# Tuning a nanobody against a Streptomyces sigma factor

An arginine sits just past the end of a helix, carrying a positive charge in a site otherwise rich in hydrophobic and acidic side chains. It belongs to our target, a sigma-70 family RNA polymerase sigma factor from Streptomyces.

The target sequence: MTADPIAPLSEAAKRVAERLVFGDTDGAIAAHLYLSVHGVRSQLQAARRHVGCPPGASRAVLVHSLLIARHVDPPVCRRPAPHLDENEQRLLLALTRHSRNATIGAAIGVSPRDVRAEIDSLLAKTCADNTAHLLGLAHVWELLEDTASASAPSAAGPA

The starting nanobody: QVQLQESGGGLVQPGGSLRLSCAASGSISSNSAMGWYRQAPGKQREPVAISIGFVVQFYAEPVKGRFTISRDNAQNKVYLQMNSLKPEDTAVYYCWLRLYRQKSSSWGQGTQVTVSS

This is the structural model for those sequences.
Amino acid sequence: MTADPIAPLSEAAKRVAERLVFGDTDGAIAAHLYLSVHGVRSQLQAARRHVGCPPGASRAVLVHSLLIARHVDPPVCRRPAPHLDENEQRLLLALTRHSRNATIGAAIGVSPRDVRAEIDSLLAKTCADNTAHLLGLAHVWELLEDTASASAPSAAGPA
Amino acid sequence: QVQLQESGGGLVQPGGSLRLSCAASGSISSNSAMGWYRQAPGKQREPVAISIGFVVQFYAEPVKGRFTISRDNAQNKVYLQMNSLKPEDTAVYYCWLRLYRQKSSSWGQGTQVTVSS
């Protein structure tokens, strides 16, 4: 039986990374784990290297990467999944890949200056504290699944 | 179910290069894991290189710096560029897919890579 090919994070890095899905800041993580802020940042850099995040990747991209690689569990949330319209869904998916307003804006068809307002609206709708928390919740609510094209023609209509 | 078809294997001299290709049937989520395992005679199948989403990449230590995984999500293909090949790289190479949020994996039939003088 082949083992999972991706090695787990060190225990130190995992303890820090587990807080990211709740949207915790470096200071909040440091206080919660009784670590220095420098220590938290060092462990987050180790986690970034472990999953291959590019330099400058947002905390949201890092959270998404940790979750799809199954290094951490999504946060606990009892609220039902919100309904997202097409534009909101497009923004959510862009946040998994893009870290800067310029690239996010290009992906969703809005100017970089309007990106912040769109993000704030989505955070308010989902009651997420920040985009890292939002992506943690998106995994809980399974809002990031693509539609499989191999199944689409059979679902299109009556015979 | 998803079918995987490898190509690009063969015989090559030490120091040579090969490029493996794998095509998946159907549409595959960008958050799915795709990649390559290998199995040498008498050994267990081992991971070589895995790509998950747009940013996550894993390489086994013996191949770091020599092998590069790349992915074409539009065509549902994954590639393994193998440079500076060594006799120890001789194995059957299998394409591997784990669909987003699925427990089970899909495997190709394998392609032989032989590195010999």

Each round makes one or more swaps in the incumbent, the best design so far. Numbering runs sequentially along each chain, without an antibody scheme. Every structure and outcome here is a model's prediction, untested in the lab.

## Round 1: N31L, F54D and R101Y

What comes of one swap in each binding loop: N31L, F54D and R101Y? Predicted affinity falls, and the starting design stays.

L31 still packs against the target but cannot make asparagine's hydrogen bonds to its H64 and L144. D54 leaves target R97, and Y101 trades salt bridges with target E142 and E145 for plain packing. The pose also shifts, and no single swap can be blamed.

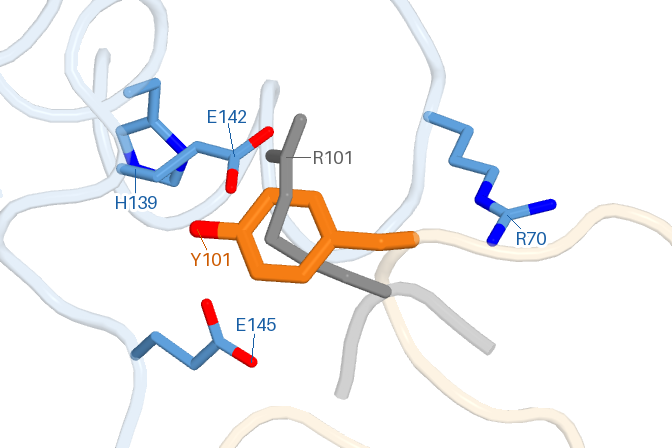
R101Y, with the old side chain in gray, the new one in orange and target R70, H139, E142 and E145 in blue. Only one of the repeated predictions is pictured each time, with dashes for its possible hydrogen bonds; a bond that most other predictions lack is treated as absent in the text.

## Round 2: S27D

Does S27D in CDR1 make a difference? Predicted affinity holds about level, so the swap is not kept.

Serine only grazes target T147 and A148, while aspartate hydrogen-bonds to S149. Elsewhere, binder F58 loses target I6. The changes may cancel, or the new bond may be worth little more than one to water.

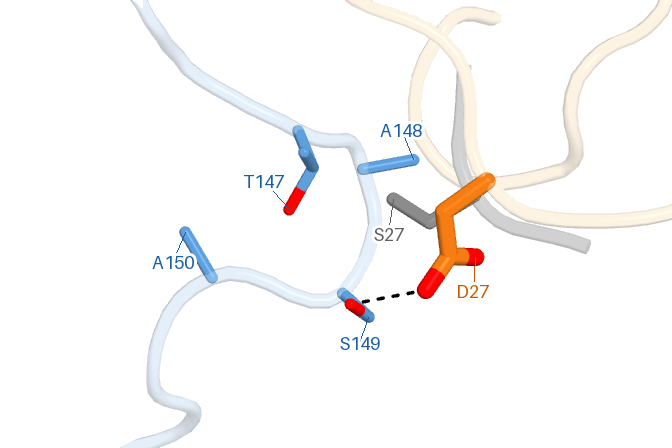
S27D beside target residues T147 through A150.

## Round 3: Q102G

What happens when Q102G removes a CDR3 side chain? The modelled interaction gets stronger, and this becomes the incumbent.

The backbone hydrogen bond to target R70 survives, as it needs no side chain. Nearby, binder Y100 gains its own backbone bond to R70 and packs against target I68, though binder I52 loses target I6. Glycine's flexibility may let the loop settle closer.

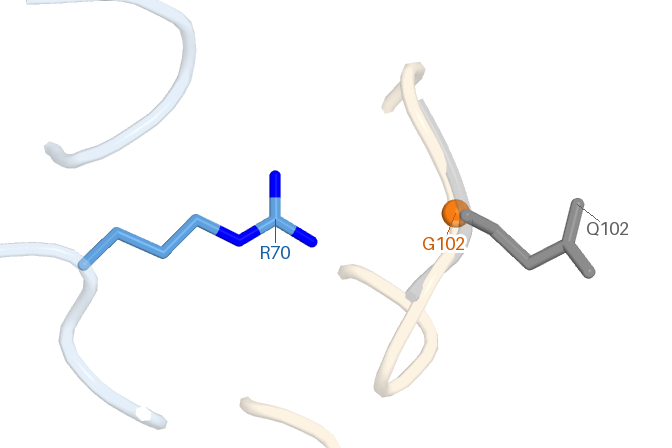
Q102G next to target R70.

## Round 4: F54D and F58Y

How does CDR2 take F54D with F58Y? The pair is computed to be unfavorable and is dropped.

F54 rests on target R97, and F58 on target I6, H50 and V51. Neither replacement holds a lasting contact, and the pose moves, with binder V55 and V56 also giving up packing. That lost packing is a plausible cause, though the swaps cannot be separated here.

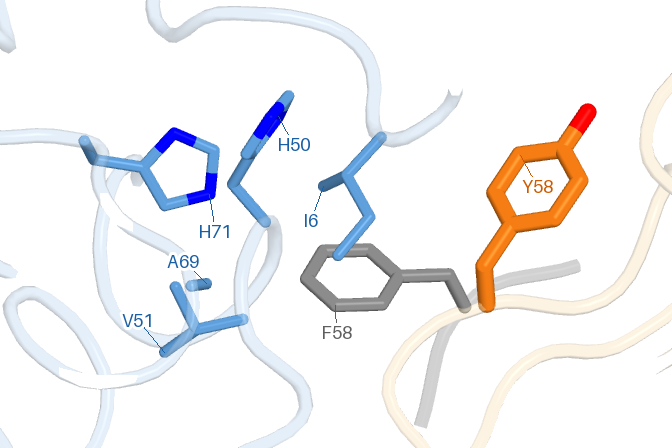
F58Y with target I6, H50, V51, A69 and H71.

## Round 5: G53K

What does a lysine do in CDR2, as G53K? Predicted affinity falls sharply, leaving the incumbent in place.

G53 just brushes target I68, and the variant has no reliable pose from which to read contacts. There may be no room for a long side chain, or the loop may need glycine's backbone freedom.

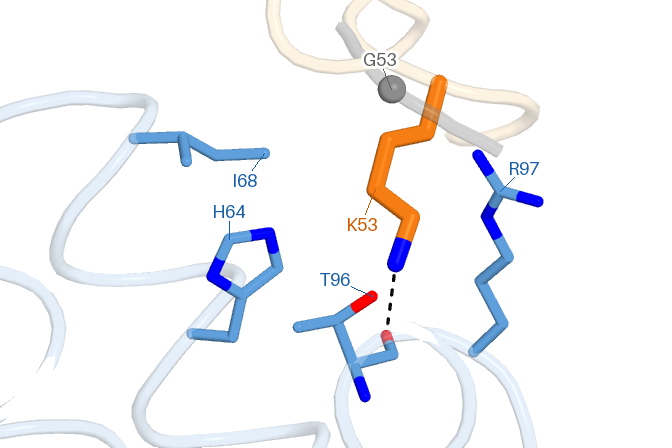
G53K among target H64, I68, T96 and R97.

## Round 6: F58Y and Y100K

And if F58Y is paired with Y100K in CDR3? This variant is predicted to bind far more weakly and is discarded.

It cannot be placed on the target with confidence. In the incumbent, Y100 lies against target I68, H139 and E145. Lysine could complement the glutamate but lacks a broad ring for packing, which may matter more. A share for F58Y cannot be excluded.

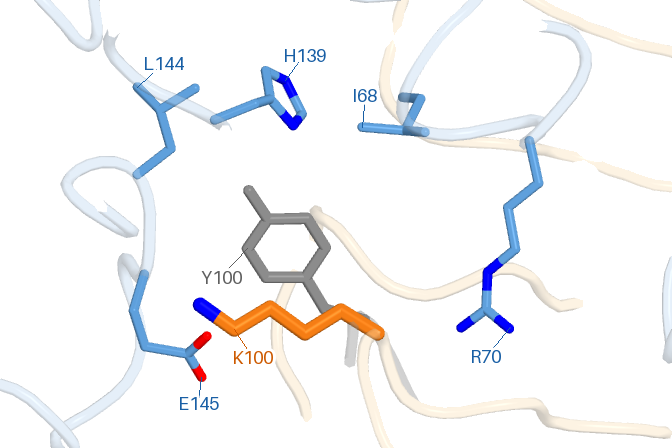
Y100K laid onto the earlier design's pose, near target I68, R70, H139 and E145.

## Round 7: V55I

Does one extra carbon in CDR2, V55I, register? The modelled interaction is essentially unchanged, and valine stays.

Both side chains touch target C53 and V61, so the added bulk finds no new partner. Binder Y100 meanwhile slips off target I68.

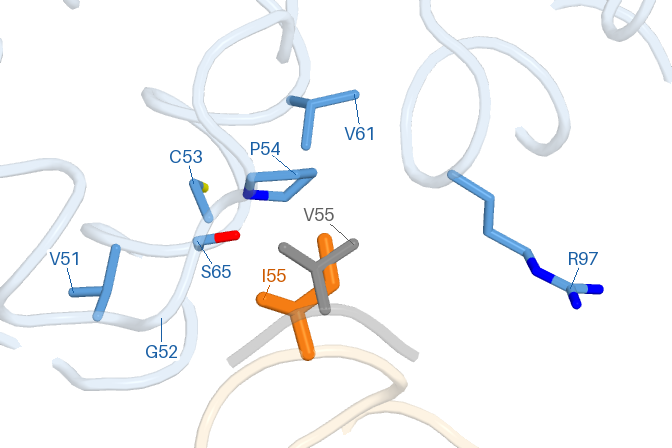
V55I with nearby target residues, including C53 and V61.

## Round 8: N31L, F54D and V56I

Where do N31L, F54D and V56I lead together? Predicted affinity rises, and all three carry forward.

In a shifted pose, I56 keeps valine's contacts with target V51 and S65 and also reaches P5 and I68. L31 lies against target I68, L144 and E145, without asparagine's hydrogen bonds. D54 hardly meets target R97, and binder S29 and S30 lose their bonds to target D146.

N31L and F54D also appear in round 1, there alongside R101Y. The difference could reflect isoleucine's wider hydrophobic reach, the retained R101 salt bridges, or both.

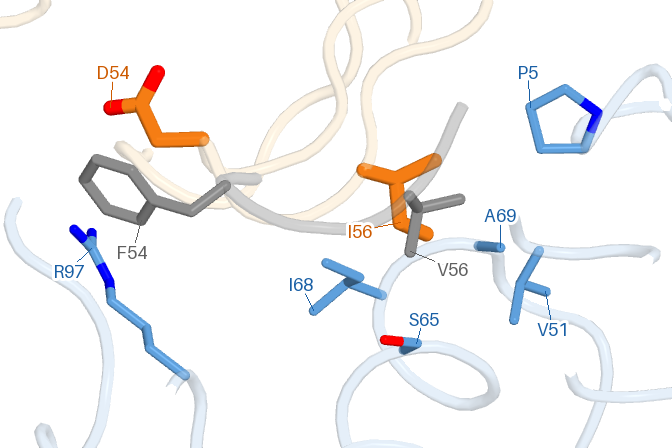
V56I and F54D with target P5, V51, S65, I68 and R97.

## Round 9: V55I and K103P

What about V55I on this incumbent, joined by K103P in CDR3? The combination is computed to be favorable and takes over.

I55 now packs against target R97, which valine only skims, and binder I52 regains target I6. Position 103 has no stable contact before or after, though proline might stiffen the loop. Either swap could be responsible.

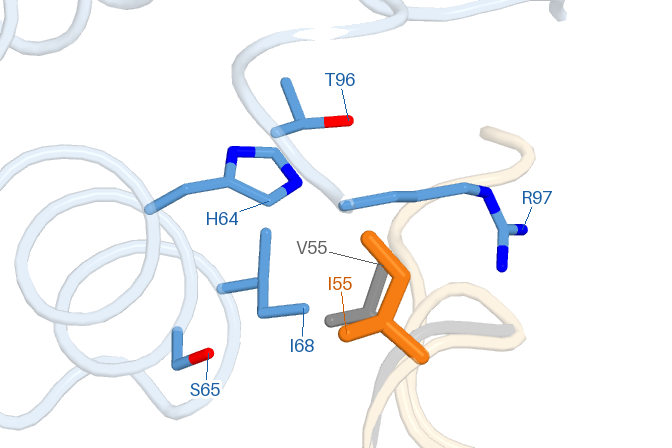
V55I with target H64, S65, I68, T96 and R97.

## Round 10: I52N and G102H

How do I52N in CDR2 and G102H in CDR3 fare? The modelled interaction gets much weaker, so neither is kept.

I52 spans a hydrophobic patch of target P5, I6, I68 and A69. Asparagine bonds to the I68 backbone but lets go of P5 and I6, while H102 loses the backbone bond to target R70.

The incumbent by now also pairs its CDR1 backbone with the target's: binder G26, I28 and S30 with target A150, A148 and D146, respectively. The variant's altered pose loses this pairing, and gains such as a salt bridge from binder D54 to target R97 do not compensate.

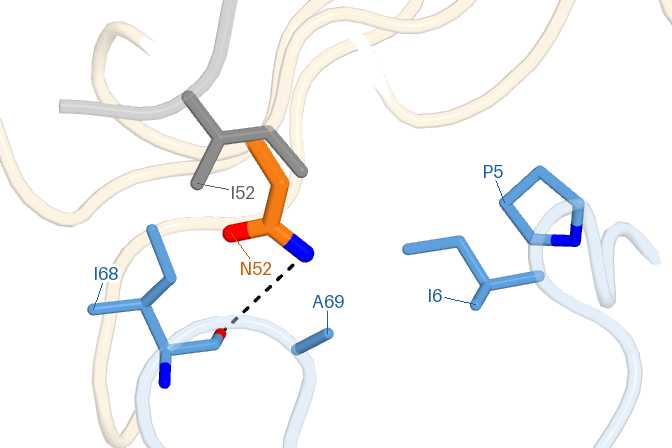
I52N with target P5, I6, I68 and A69.

## Round 11: S29K

What does a positive charge in CDR1, S29K, bring? The nanobody is predicted to bind more weakly, and serine stays.

S29 hydrogen-bonds to target E145. Lysine scarcely reaches that glutamate despite its opposite charge, and the CDR1 backbone pairing disappears. A short polar side chain seems to fit this geometry better.

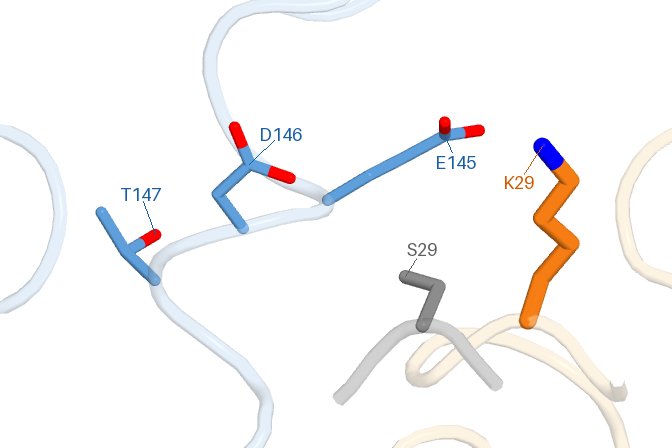
S29K beside target E145, D146 and T147.

## Round 12: F58Y

What does F58Y do alone? Predicted affinity hardly moves, and the incumbent stands.

Either ring lies across target A3, D4 and P5, so the hydroxyl appears to add little in this pose. The bond from binder G26 to target A150 goes without evident cost.

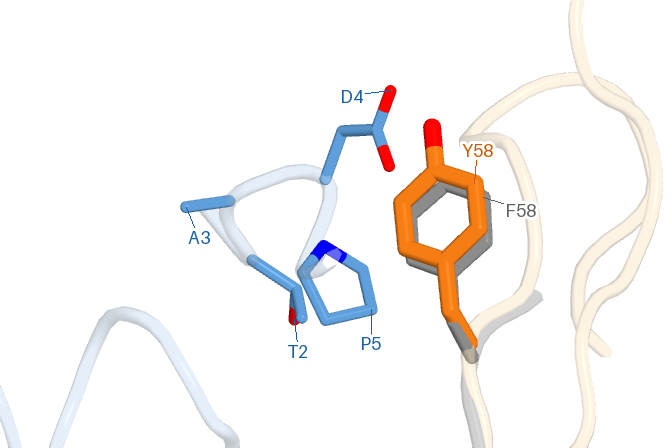
F58Y alongside target residues T2 through P5.

## Round 13: S29F and L99D

How does the design respond to S29F in CDR1 plus L99D in CDR3? They are computed to be strongly unfavorable and are set aside.

F29 touches target E145 without serine's hydrogen bond, and the CDR1 pairing is lost again. D99 keeps the backbone bond to target R70. The contacts point toward position 29, although aspartate may carry a cost they do not reveal.

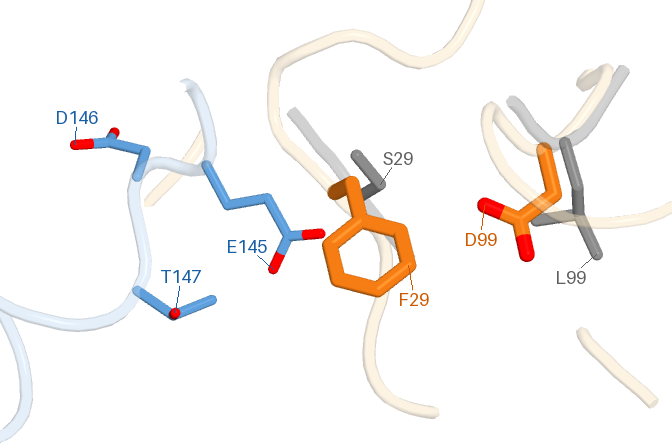
The S29F and L99D variant, with target E145, D146 and T147.

## Round 14: I56R, Y100E and R101Y

What if I56R, Y100E and R101Y rearrange the charges in CDR2 and CDR3? Predicted affinity falls steeply, and the incumbent remains.

No trustworthy pose emerges, so only the old contacts offer clues. R56 would bring charge to a largely hydrophobic patch, E100 would face the like-charged target E145, and Y101 would forfeit the salt bridges to target E142 and E145.

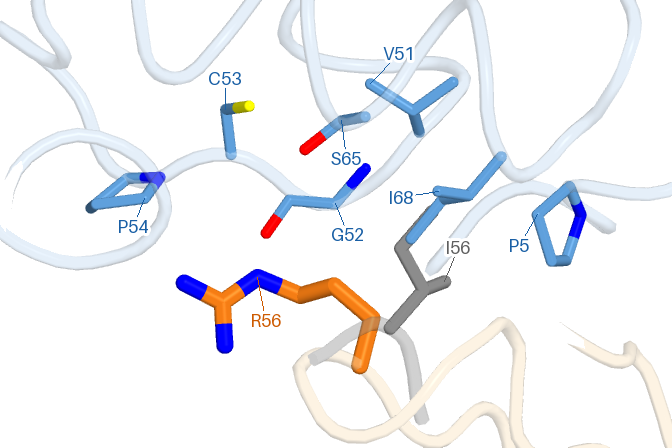
I56R overlaid on the earlier design's pose, with target residues including P5, V51, S65 and I68.

## Round 15: S30V and L31M

What follows from the neighboring CDR1 swaps S30V and L31M? The modelled interaction gets weaker, and both are dropped.

M31 keeps leucine's partners, target I68, L144 and E145. V30, however, abandons serine's hydrogen bonds with target D146 and rests on A148, and the remaining backbone pairing goes too. That makes S30V the likelier cause, though it is not tested alone.

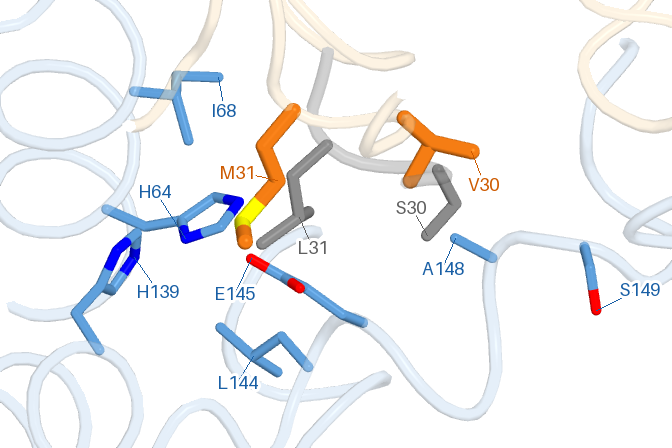
L31M and S30V with target residues including I68, L144, E145 and A148.

## Round 16: I56F and F58P

Where do I56F and F58P take CDR2? The result is predicted to bind much more weakly and is not retained.

F56 leaves target P5, V51 and I68 for C53, P54 and V61, while P58 trades target A3 and D4 for M1. The nanobody shifts, and CDR1 loses bonds to target E145, A148 and A150. The bulky ring may fit poorly, or proline may distort the backbone.

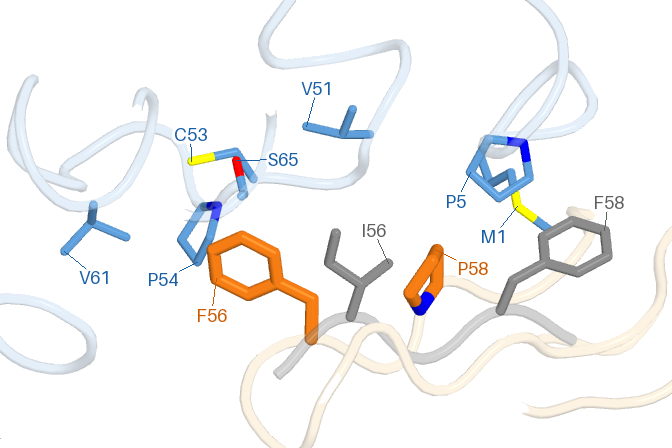
I56F and F58P with target residues including M1, P5, C53, P54 and V61.

## Round 17: L99H

Does L99H in CDR3 change the picture? The swap is computed to be about neutral, so leucine stays.

Histidine makes the same backbone hydrogen bond to target R70, which suggests that this position engages the target mainly through its main chain.

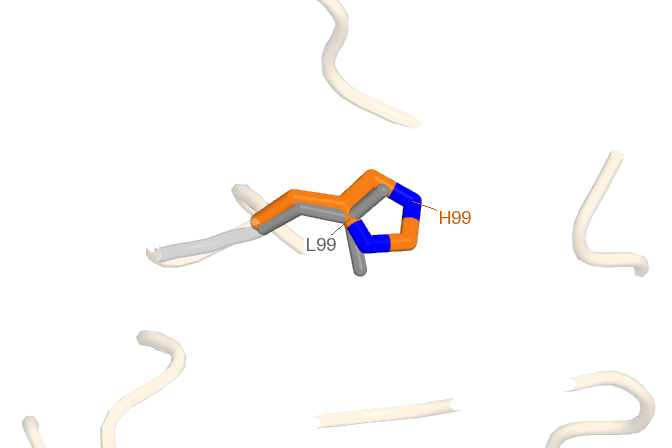
L99H, with no target residue close enough to draw.

## What this target wants

The best design is the incumbent from round 9: QVQLQESGGGLVQPGGSLRLSCAASGSISSLSAMGWYRQAPGKQREPVAISIGDIIQFYAEPVKGRFTISRDNAQNKVYLQMNSLKPEDTAVYYCWLRLYRGPSSSWGQGTQVTVSS

It carries N31L, F54D, V55I, V56I, Q102G and K103P, and is predicted to bind far more tightly than the start, with a confidently modelled interface.

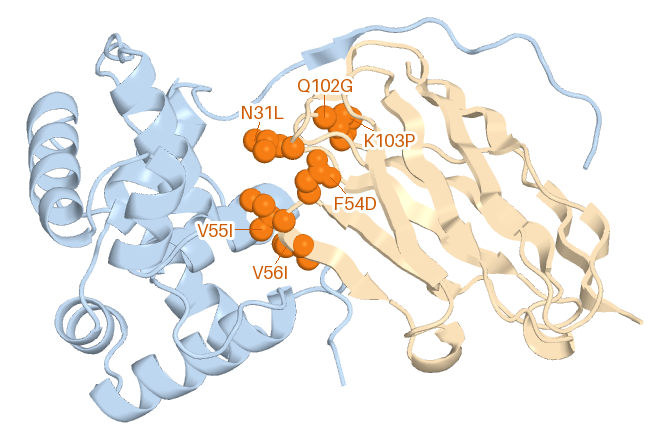
The final complex, with the target in pale blue, the binder in pale orange and side chains that differ from the start as orange spheres.

In CDR2, the predictions favor branched hydrophobic side chains at 52 and 56, which together cover target P5, I6, V51, I68 and A69. They also favor glycine over lysine at 53, and accept phenylalanine or tyrosine at 58 in the final pose.

In CDR1, they favor backbone pairing along target D146 to A150, with small polar serines at 29 and 30 and a hydrophobic residue at 31. In CDR3, the preferred design holds target R70 through backbone bonds from 99 and a glycine at 102, sets an aromatic ring at 100 against target I68 and H139, and meets target E142 and E145 with an arginine at 101.

The predictions argue against large side chains at 29 and, less firmly because the swaps come in groups, against a polar residue at 52 or charge at 56 and 100. New contacts appear to be a poor trade when they cost the CDR1 pairing.